# Design review: a nanobody against a Eubacteriales Ig-like domain-containing protein

The starting design was a 123-residue nanobody modelled against an Ig-like domain-containing protein from Eubacteriales, on a site made mostly of strands. All structures and binding outcomes here were predicted by computation, and none was measured.

Target sequence: MKEYVSVTAKFDEDGSLLPLVINWDDGRKYKIDKITDIRFASSLKSGGVGVRYTCQIMNHTRYLYLESNRWFVEK

Starting nanobody: EVQLVESGGGLVQPGGSLTLSCAASGFTGDDYVSAWYRQAPGKKRELVAYIESSGITYYMDSVKGRFTISRDNAKNSVYLQMNSLRAEDTAVYYCAKYSIVYSSGSPRLHTYWGQGTLVTVSS

A model of the two together, with the target as the first chain:
């Protein structure tokens, strides 16, 4: 199931995009410690497609998708 | 300066065909993912197709078998051949190019967009 989330991100001086924090509507904030991979991918579970960031968050691996201009996670 | 310029949009009858072109300038190398997006009035922008530098392609379900994405590196151009057009294909089509760069072991995404070209499919 696709769940849209708020993401604090930055554009670096070279114009590249880096997501920094996943913000939930209940006020939780999850800092992204590292991005280990970026690729185009589809999610059969969510039915979405976009740029998939493989994120490390507190020793856990999470997928974060950028769907054009909106961010979503699976579940 | 990096630029993407779309062309080839226009008015076409249902069942007709159009070829969209995306001319790229200021890009170095061939290691990019190129994509076409579209946005119909009142709708969210949606991914139509992409082509990776390796040649791997993706198509959204509603265009499979009708649309073909291709690339000509010598001309720095990406194309979308649209056949068997339907009224629901009416949209502004955007070319996008993605650079995924590994710097110090961490990947970074750099995205470039064109200004869009209008496709109208109308009887």
């Amino acid at each position: 199931m696709k769940e849209y989330v708020s993401v604090t991100a930055k554009f670096d001086e070279d114009g590249s995009l880096l997501p920094l924090v996943i913000n939930w509507d209940d006020g939780r904030k999850y800092k992204i410690d590292k991005i280990t991979d970026i690729r185009f991918a589809s999610s059969l579970k969510s039915g979405g497609v976009g740029v998939r960031y493989t994120c490390q968050i507190m020793n856990h691996t999470r997928y974060l998708y950028l769907e054009s201009n909106r961010w979503f996670v699976e579940k | 300066e990096v630029q993407l310029v779309e062309s080839g949009g226009g008015l076409v009858q249902p069942g007709g065909s159009l070829t969209l072109s995306c001319a790229a300038s200021g890009f170095t190398g061939d290691d990019y993912v190129s994509a076409w997006y579209r946005q119909a009035p009142g709708k969210k922008r949606e991914l139509v197709a992409y082509i990776e530098s390796s040649g791997i392609t993706y198509y959204m379900d509603s265009v499979k078998g009708r649309f073909t994405i291709s690339r000509d590196n010598a001309k720095n151009s990406v194309y979308l051949q649209m056949n068997s057009l339907r009224a629901e294909d009416t949209a502004v089509y955007y070319c996008a190019k993605y650079s995924i760069v590994y710097s110090s072991g961490s990947p970074r995404l750099h995205t470039y967009w064109g200004q869009g070209t209008l496709v109208t499919v109308s009887s």

Residues are numbered sequentially along each chain, without an antibody numbering scheme. CDR3 supplied most of the interface: its I100, P107 and L109 gathered around target I38, while R108 formed a salt bridge with target D12. Binder V33, Y50 and Y98 lay against target F40, and binder L47 and Y58 covered target V49.

## Y98R

The first candidate put arginine in place of the CDR3 tyrosine resting on target F40. It ranked lower than the starting design, which remained the baseline. No reliable pose emerged, though a flexible, charged chain was plausibly a poor substitute for a ring beside phenylalanine.

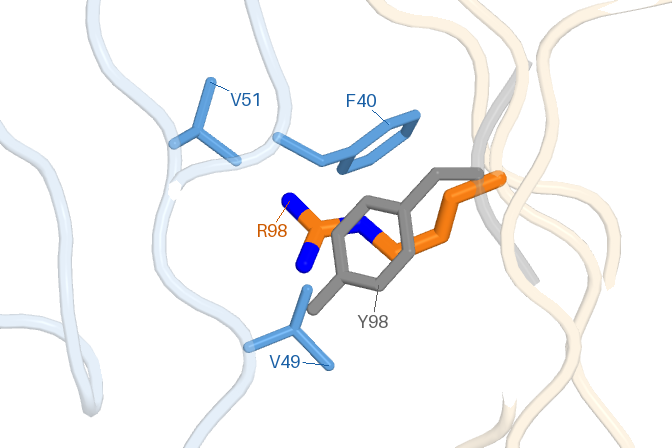
Y98R near target F40, V49 and V51, with the old side chain gray, the new one orange and target residues blue. Each close-up shows one of several predicted models, with close polar atoms joined by dashes; the discussion ignores those that don't recur across predictions.

## Y50M

In CDR2, Y50 also leaned on target F40 and was changed to methionine. The substitution was predicted to be neutral and was not kept. The pose shifted: M50 met target V49, as did binder V33 and Y98, while L109 lost its backbone hydrogen bond to target L17. Gains and losses may have cancelled.

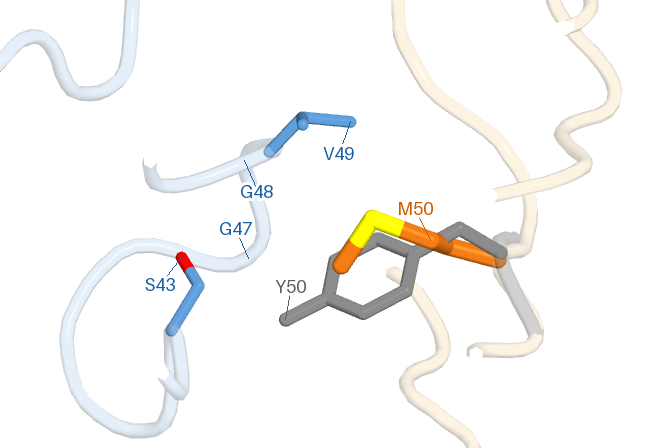
Y50M, with the old binder laid onto the new pose, near target S43, G47, G48 and V49.

## L109H

Histidine replaced CDR3 L109, which paired its backbone with target L17 and set its side chain against I38 and V51. This candidate came out behind in the prediction and could not be placed with confidence. A polar ring probably suited these hydrophobic strand residues less well than leucine.

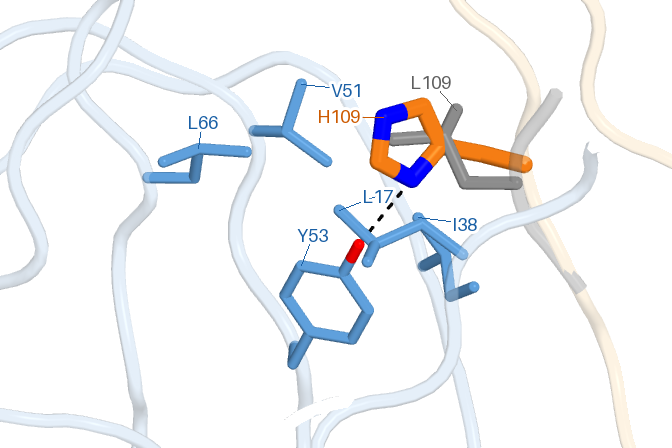
L109H among target L17, I38, V51, Y53 and L66.

## H110Y

The neighbouring H110, which hydrogen-bonded to the backbone of target D14 and lay over G15 and S16, became tyrosine. The change was predicted to be beneficial and entered the baseline. Y110 still covered G15 and S16, and it both hydrogen-bonded to D14 and packed against it. The larger ring likely made fuller use of the backbone exposed around the glycine.

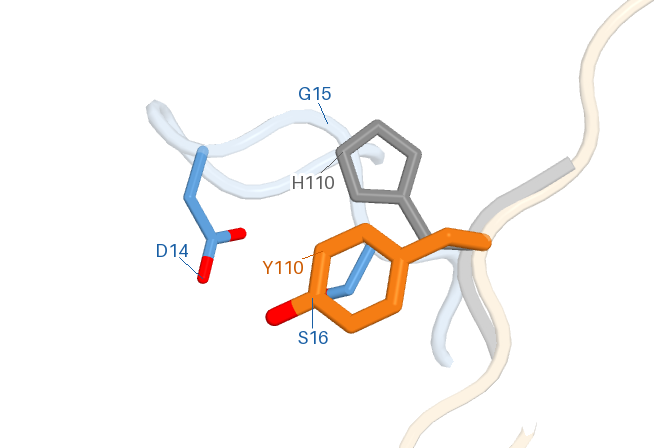
H110Y beside target D14, G15 and S16.

## V33L and T111I

This candidate combined leucine at CDR1 V33, which touched target F40, with isoleucine at CDR3 T111, which had no stable partner. It ranked far higher, and both substitutions were carried forward. L33 reached target V49 as well as F40, while I111 grazed target L17 and L66. Binder L47, Y98 and I100 gained contacts with target G48, V49 and R39 respectively, although Y50 left F40 and Y58 left V49. Framework K44 also moved away from the like-charged target R70. Better hydrophobic packing and less repulsion may explain the gain, but neither substitution was tested alone.

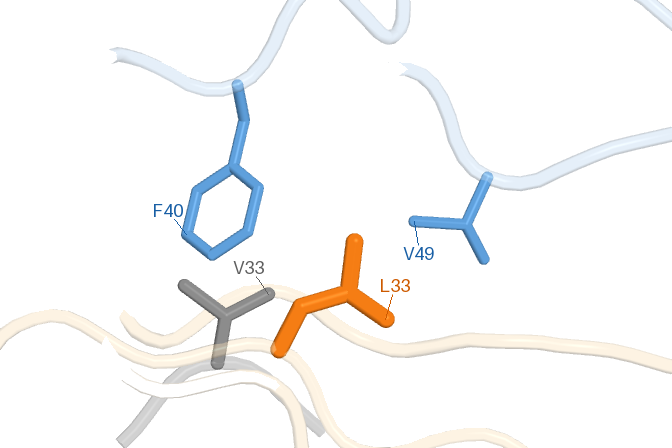
V33L beside target F40 and V49.

## L109I

Binder L109, now against target I38, V51 and Y53 and still bonded to L17, was exchanged for its isomer isoleucine. The prediction put this candidate behind the baseline. I109 kept the same partners, but binder L33 and Y98 lost target V49, and L47 lost G48. Branching closer to the backbone may have altered how the whole nanobody sat.

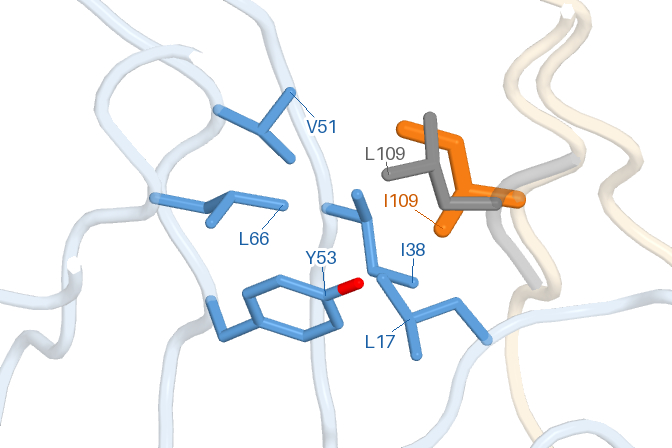
L109I among target L17, I38, V51, Y53 and L66.

## P107M

Methionine replaced CDR3 P107, which lay along the target strand from I35 to I38. The substitution was predicted to be strongly deleterious. M107 touched only D37 and I38, contacts around target G48 and V49 were lost, and binder K44 returned to target R70. Proline's compact, rigid ring had probably held the loop in a shape that fitted the strand.

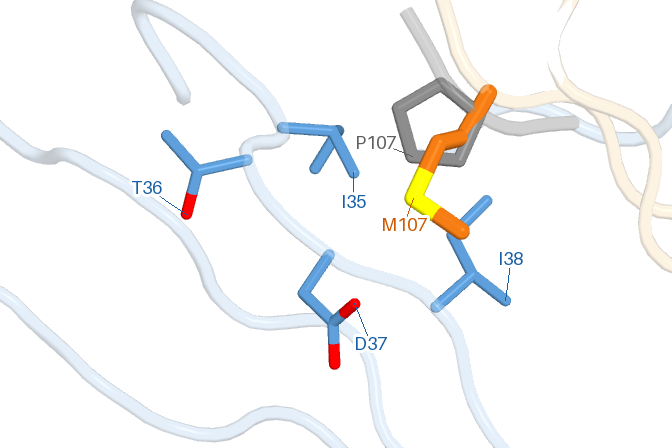
P107M along target I35, T36, D37 and I38.

## P107N

The same proline, spanning target I35 to I38, was next changed to asparagine. This candidate ranked lower. N107 packed against I38 and hydrogen-bonded to its backbone and to D37, while binder Y102 lost its own bond to the I38 backbone. The new polar contacts apparently did not repay the loss of the ring.

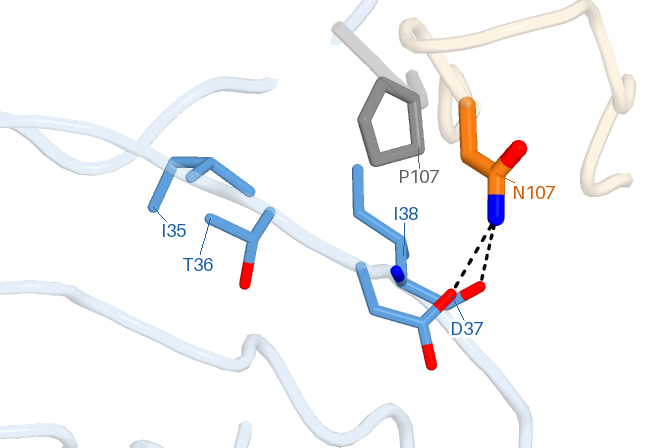
P107N along target I35, T36, D37 and I38.

## I56L and Y98R

CDR2 I56, which only brushed target S42, became leucine, while Y98, now on target F40 and V49, became arginine. The pair came out behind in the prediction. L56 remained peripheral, and R98 kept F40 but traded V49 for a hydrogen bond to the backbone of target S68. Arginine was the likelier cause, since it had also ranked lower alone in the starting design.

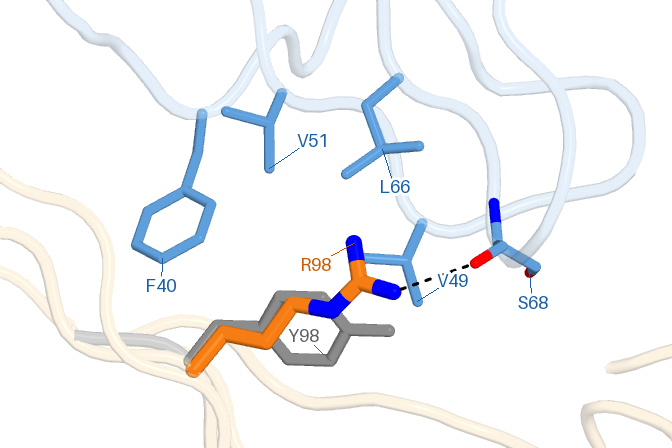
Y98R near target F40, V49, V51, L66 and S68.

## I100Y

Tyrosine was placed at CDR3 I100, whose side chain lay across target I38, R39 and F40. The candidate fell far behind in the prediction. With no dependable pose, contacts could not explain the result, although the ring may have been too bulky for the space against this strand.

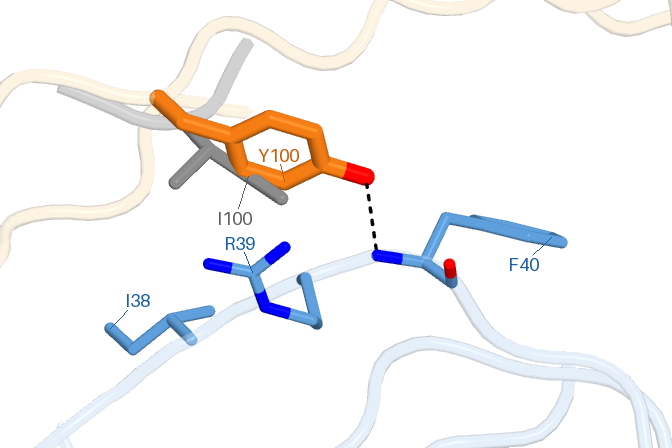
I100Y beside target I38, R39 and F40.

## D31F and Y98L

CDR1 D31, in contact with target F40, became phenylalanine, and Y98, on target F40 and V49, became leucine. Together they were predicted to be deleterious. F31 found no lasting partner and L98 held only F40. Binder Y32 picked up F40, but L33 lost V49. Thinner coverage of V49 may have mattered, though the two effects could not be separated.

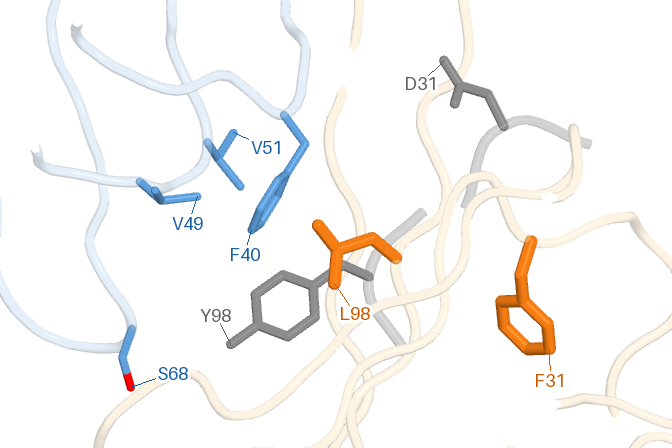
Y98L and D31F with target F40, V49, V51 and S68.

## P107I

Isoleucine took the place of binder P107 on the target's I35 to I38 stretch. It ranked far below the baseline. I107 retained T36, D37 and I38 but missed I35, and packing around target G48 and V49 receded. Hydrophobic bulk seemed unable to stand in for proline's backbone constraint.

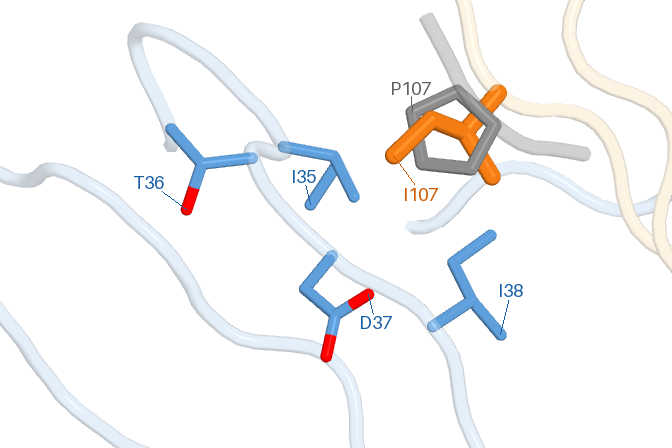
P107I along target I35, T36, D37 and I38.

## Y98H and Y110L

Two CDR3 tyrosines changed together: Y98, on target F40 and V49, to histidine, and Y110, on target D14 to S16, to leucine. The combination was predicted to be strongly deleterious. H98 lost V49, L110 lost both its bond and its packing with D14, and binder Y102 no longer bonded to the backbone of target I38. Both smaller residues may have lacked the necessary reach, but their individual shares were unresolved.

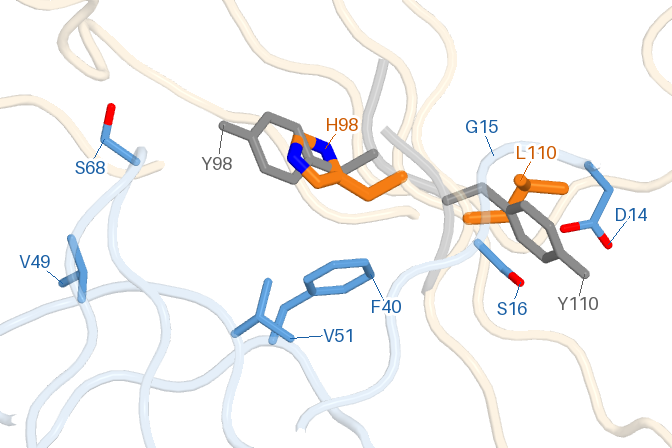
Y110L and Y98H with target D14, G15, S16, F40 and V49.

## S106G and R108G

Glycines replaced CDR3 S106, which skimmed target K34 and I35, and R108, which formed a salt bridge with target D12 and a hydrogen bond with S16. The candidate came out level in the prediction, and the baseline stood. G106 made no persistent contact, and G108 only grazed target S16 and I38. New hydrogen bonds, from binder Y102 to target D37 and from the L109 backbone to target S16, may have offset the missing salt bridge.

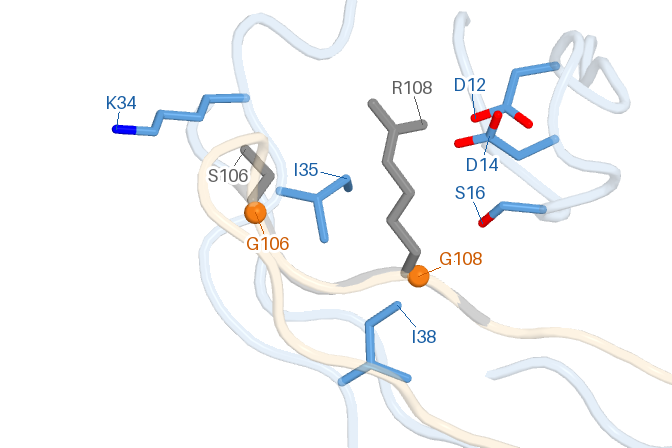
R108G and S106G with target D12, S16, K34, I35 and I38.

## P107V

Binder P107, lying along target I35 to I38, was changed to the similarly sized valine. This candidate ranked far lower. V107 touched all the same residues, yet binder L33, L47 and Y98 lost contacts at target G48 and V49, and K44 again approached target R70. This suggested that proline mattered through loop geometry as well as local packing.

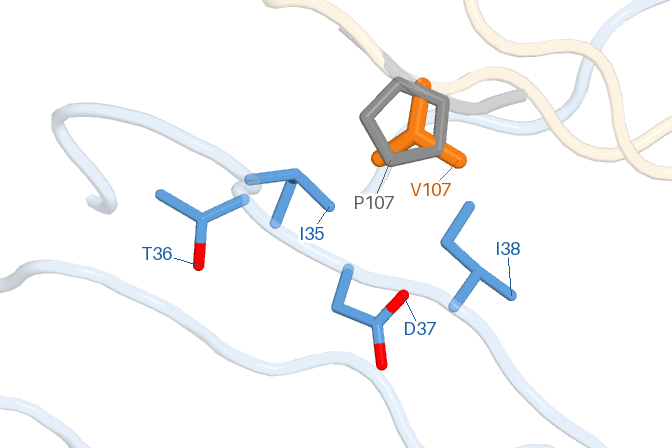
P107V along target I35, T36, D37 and I38.

## Y58W

CDR2 Y58, by now in only glancing contact with target G47, was enlarged to tryptophan. The substitution was predicted to be deleterious. W58 reached target V49, but binder L33 and Y98 lost that residue and L47 lost target G48. The larger ring may have displaced better-fitting partners from this target loop.

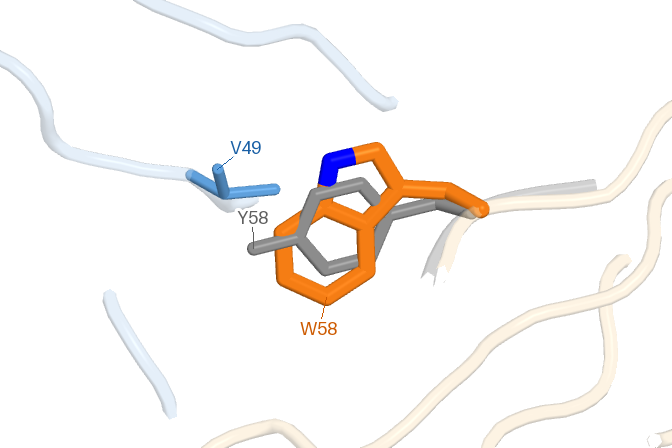
Y58W, with the old binder laid onto the new pose, beside target V49.

## D31E and R108L

Binder D31, against target F40, was lengthened to glutamate, while R108, engaged with target D12 and S16, became leucine. The pair came out far behind in the prediction. E31 had no consistent contact, and L108 lay at the fringe of target S16 and I38. The lost salt bridge seemed an incomplete explanation, since the double-glycine candidate had tolerated that loss. Leucine in a polar setting, the change at position 31, or both could have been responsible.

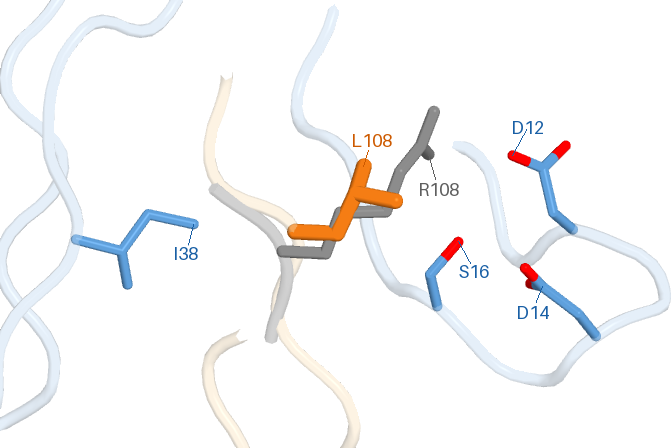
R108L near target D12, D14, S16 and I38.

## S34D

Aspartate replaced CDR1 S34, which had no regular contact with the target. The candidate ranked higher and became the baseline. D34 made no regular contact either, so direct interactions did not explain the gain. An indirect effect on neighbouring binder residues such as L33 was one possibility.

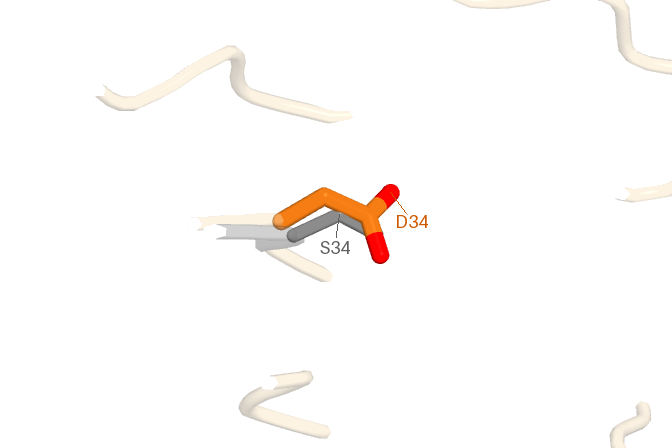
S34D, with no target residue close enough to be drawn.

## The design with V33L, S34D, H110Y and T111I

The best design overall carried these four substitutions. It ranked far higher than the start, and its interface was predicted with confidence.

Final nanobody: EVQLVESGGGLVQPGGSLTLSCAASGFTGDDYLDAWYRQAPGKKRELVAYIESSGITYYMDSVKGRFTISRDNAKNSVYLQMNSLRAEDTAVYYCAKYSIVYSSGSPRLYIYWGQGTLVTVSS

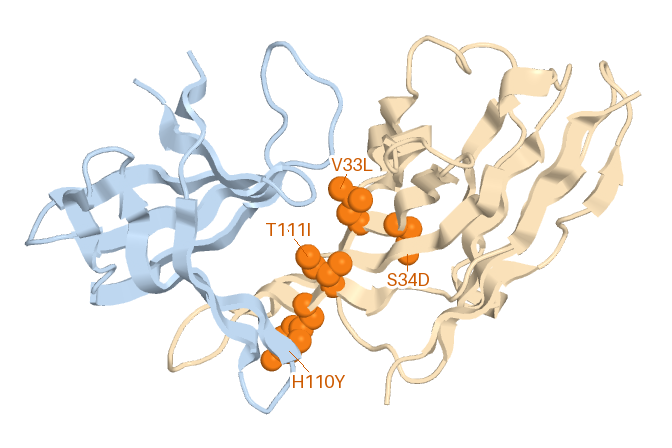
The whole final complex, with the target pale blue, the binder pale orange and side chains that differ from the start as orange spheres.

## What the predictions favored

The predictions favored a CDR3 fitted closely to the target's strands. That meant proline at binder position 107 along target I35 to I38, isoleucine at 100 across target I38 to F40, and leucine at 109 against target V51 and Y53, with its backbone paired to L17. Tyrosine at 110 suited target D14 to S16 by offering both a broad ring and a hydrogen bond.

At target F40 and V49, the preferred design had side chains long enough to span both: leucine at binder position 33 and tyrosine at 98. Isoleucine at 111 was supported only in company with L33, and aspartate at 34 was favored without an evident contact.

Methionine at binder position 50 and paired glycines at 106 and 108 were tolerated without benefit. The predictions argued against replacing P107, putting histidine or isoleucine at 109, adding bulk at 58 or 100, giving up the tyrosine at 98, or combining D31E with R108L. Many lower-ranked candidates lost packing at target G48 and V49, even when the substitution lay elsewhere, so a new local contact is best judged by what happens across the whole interface.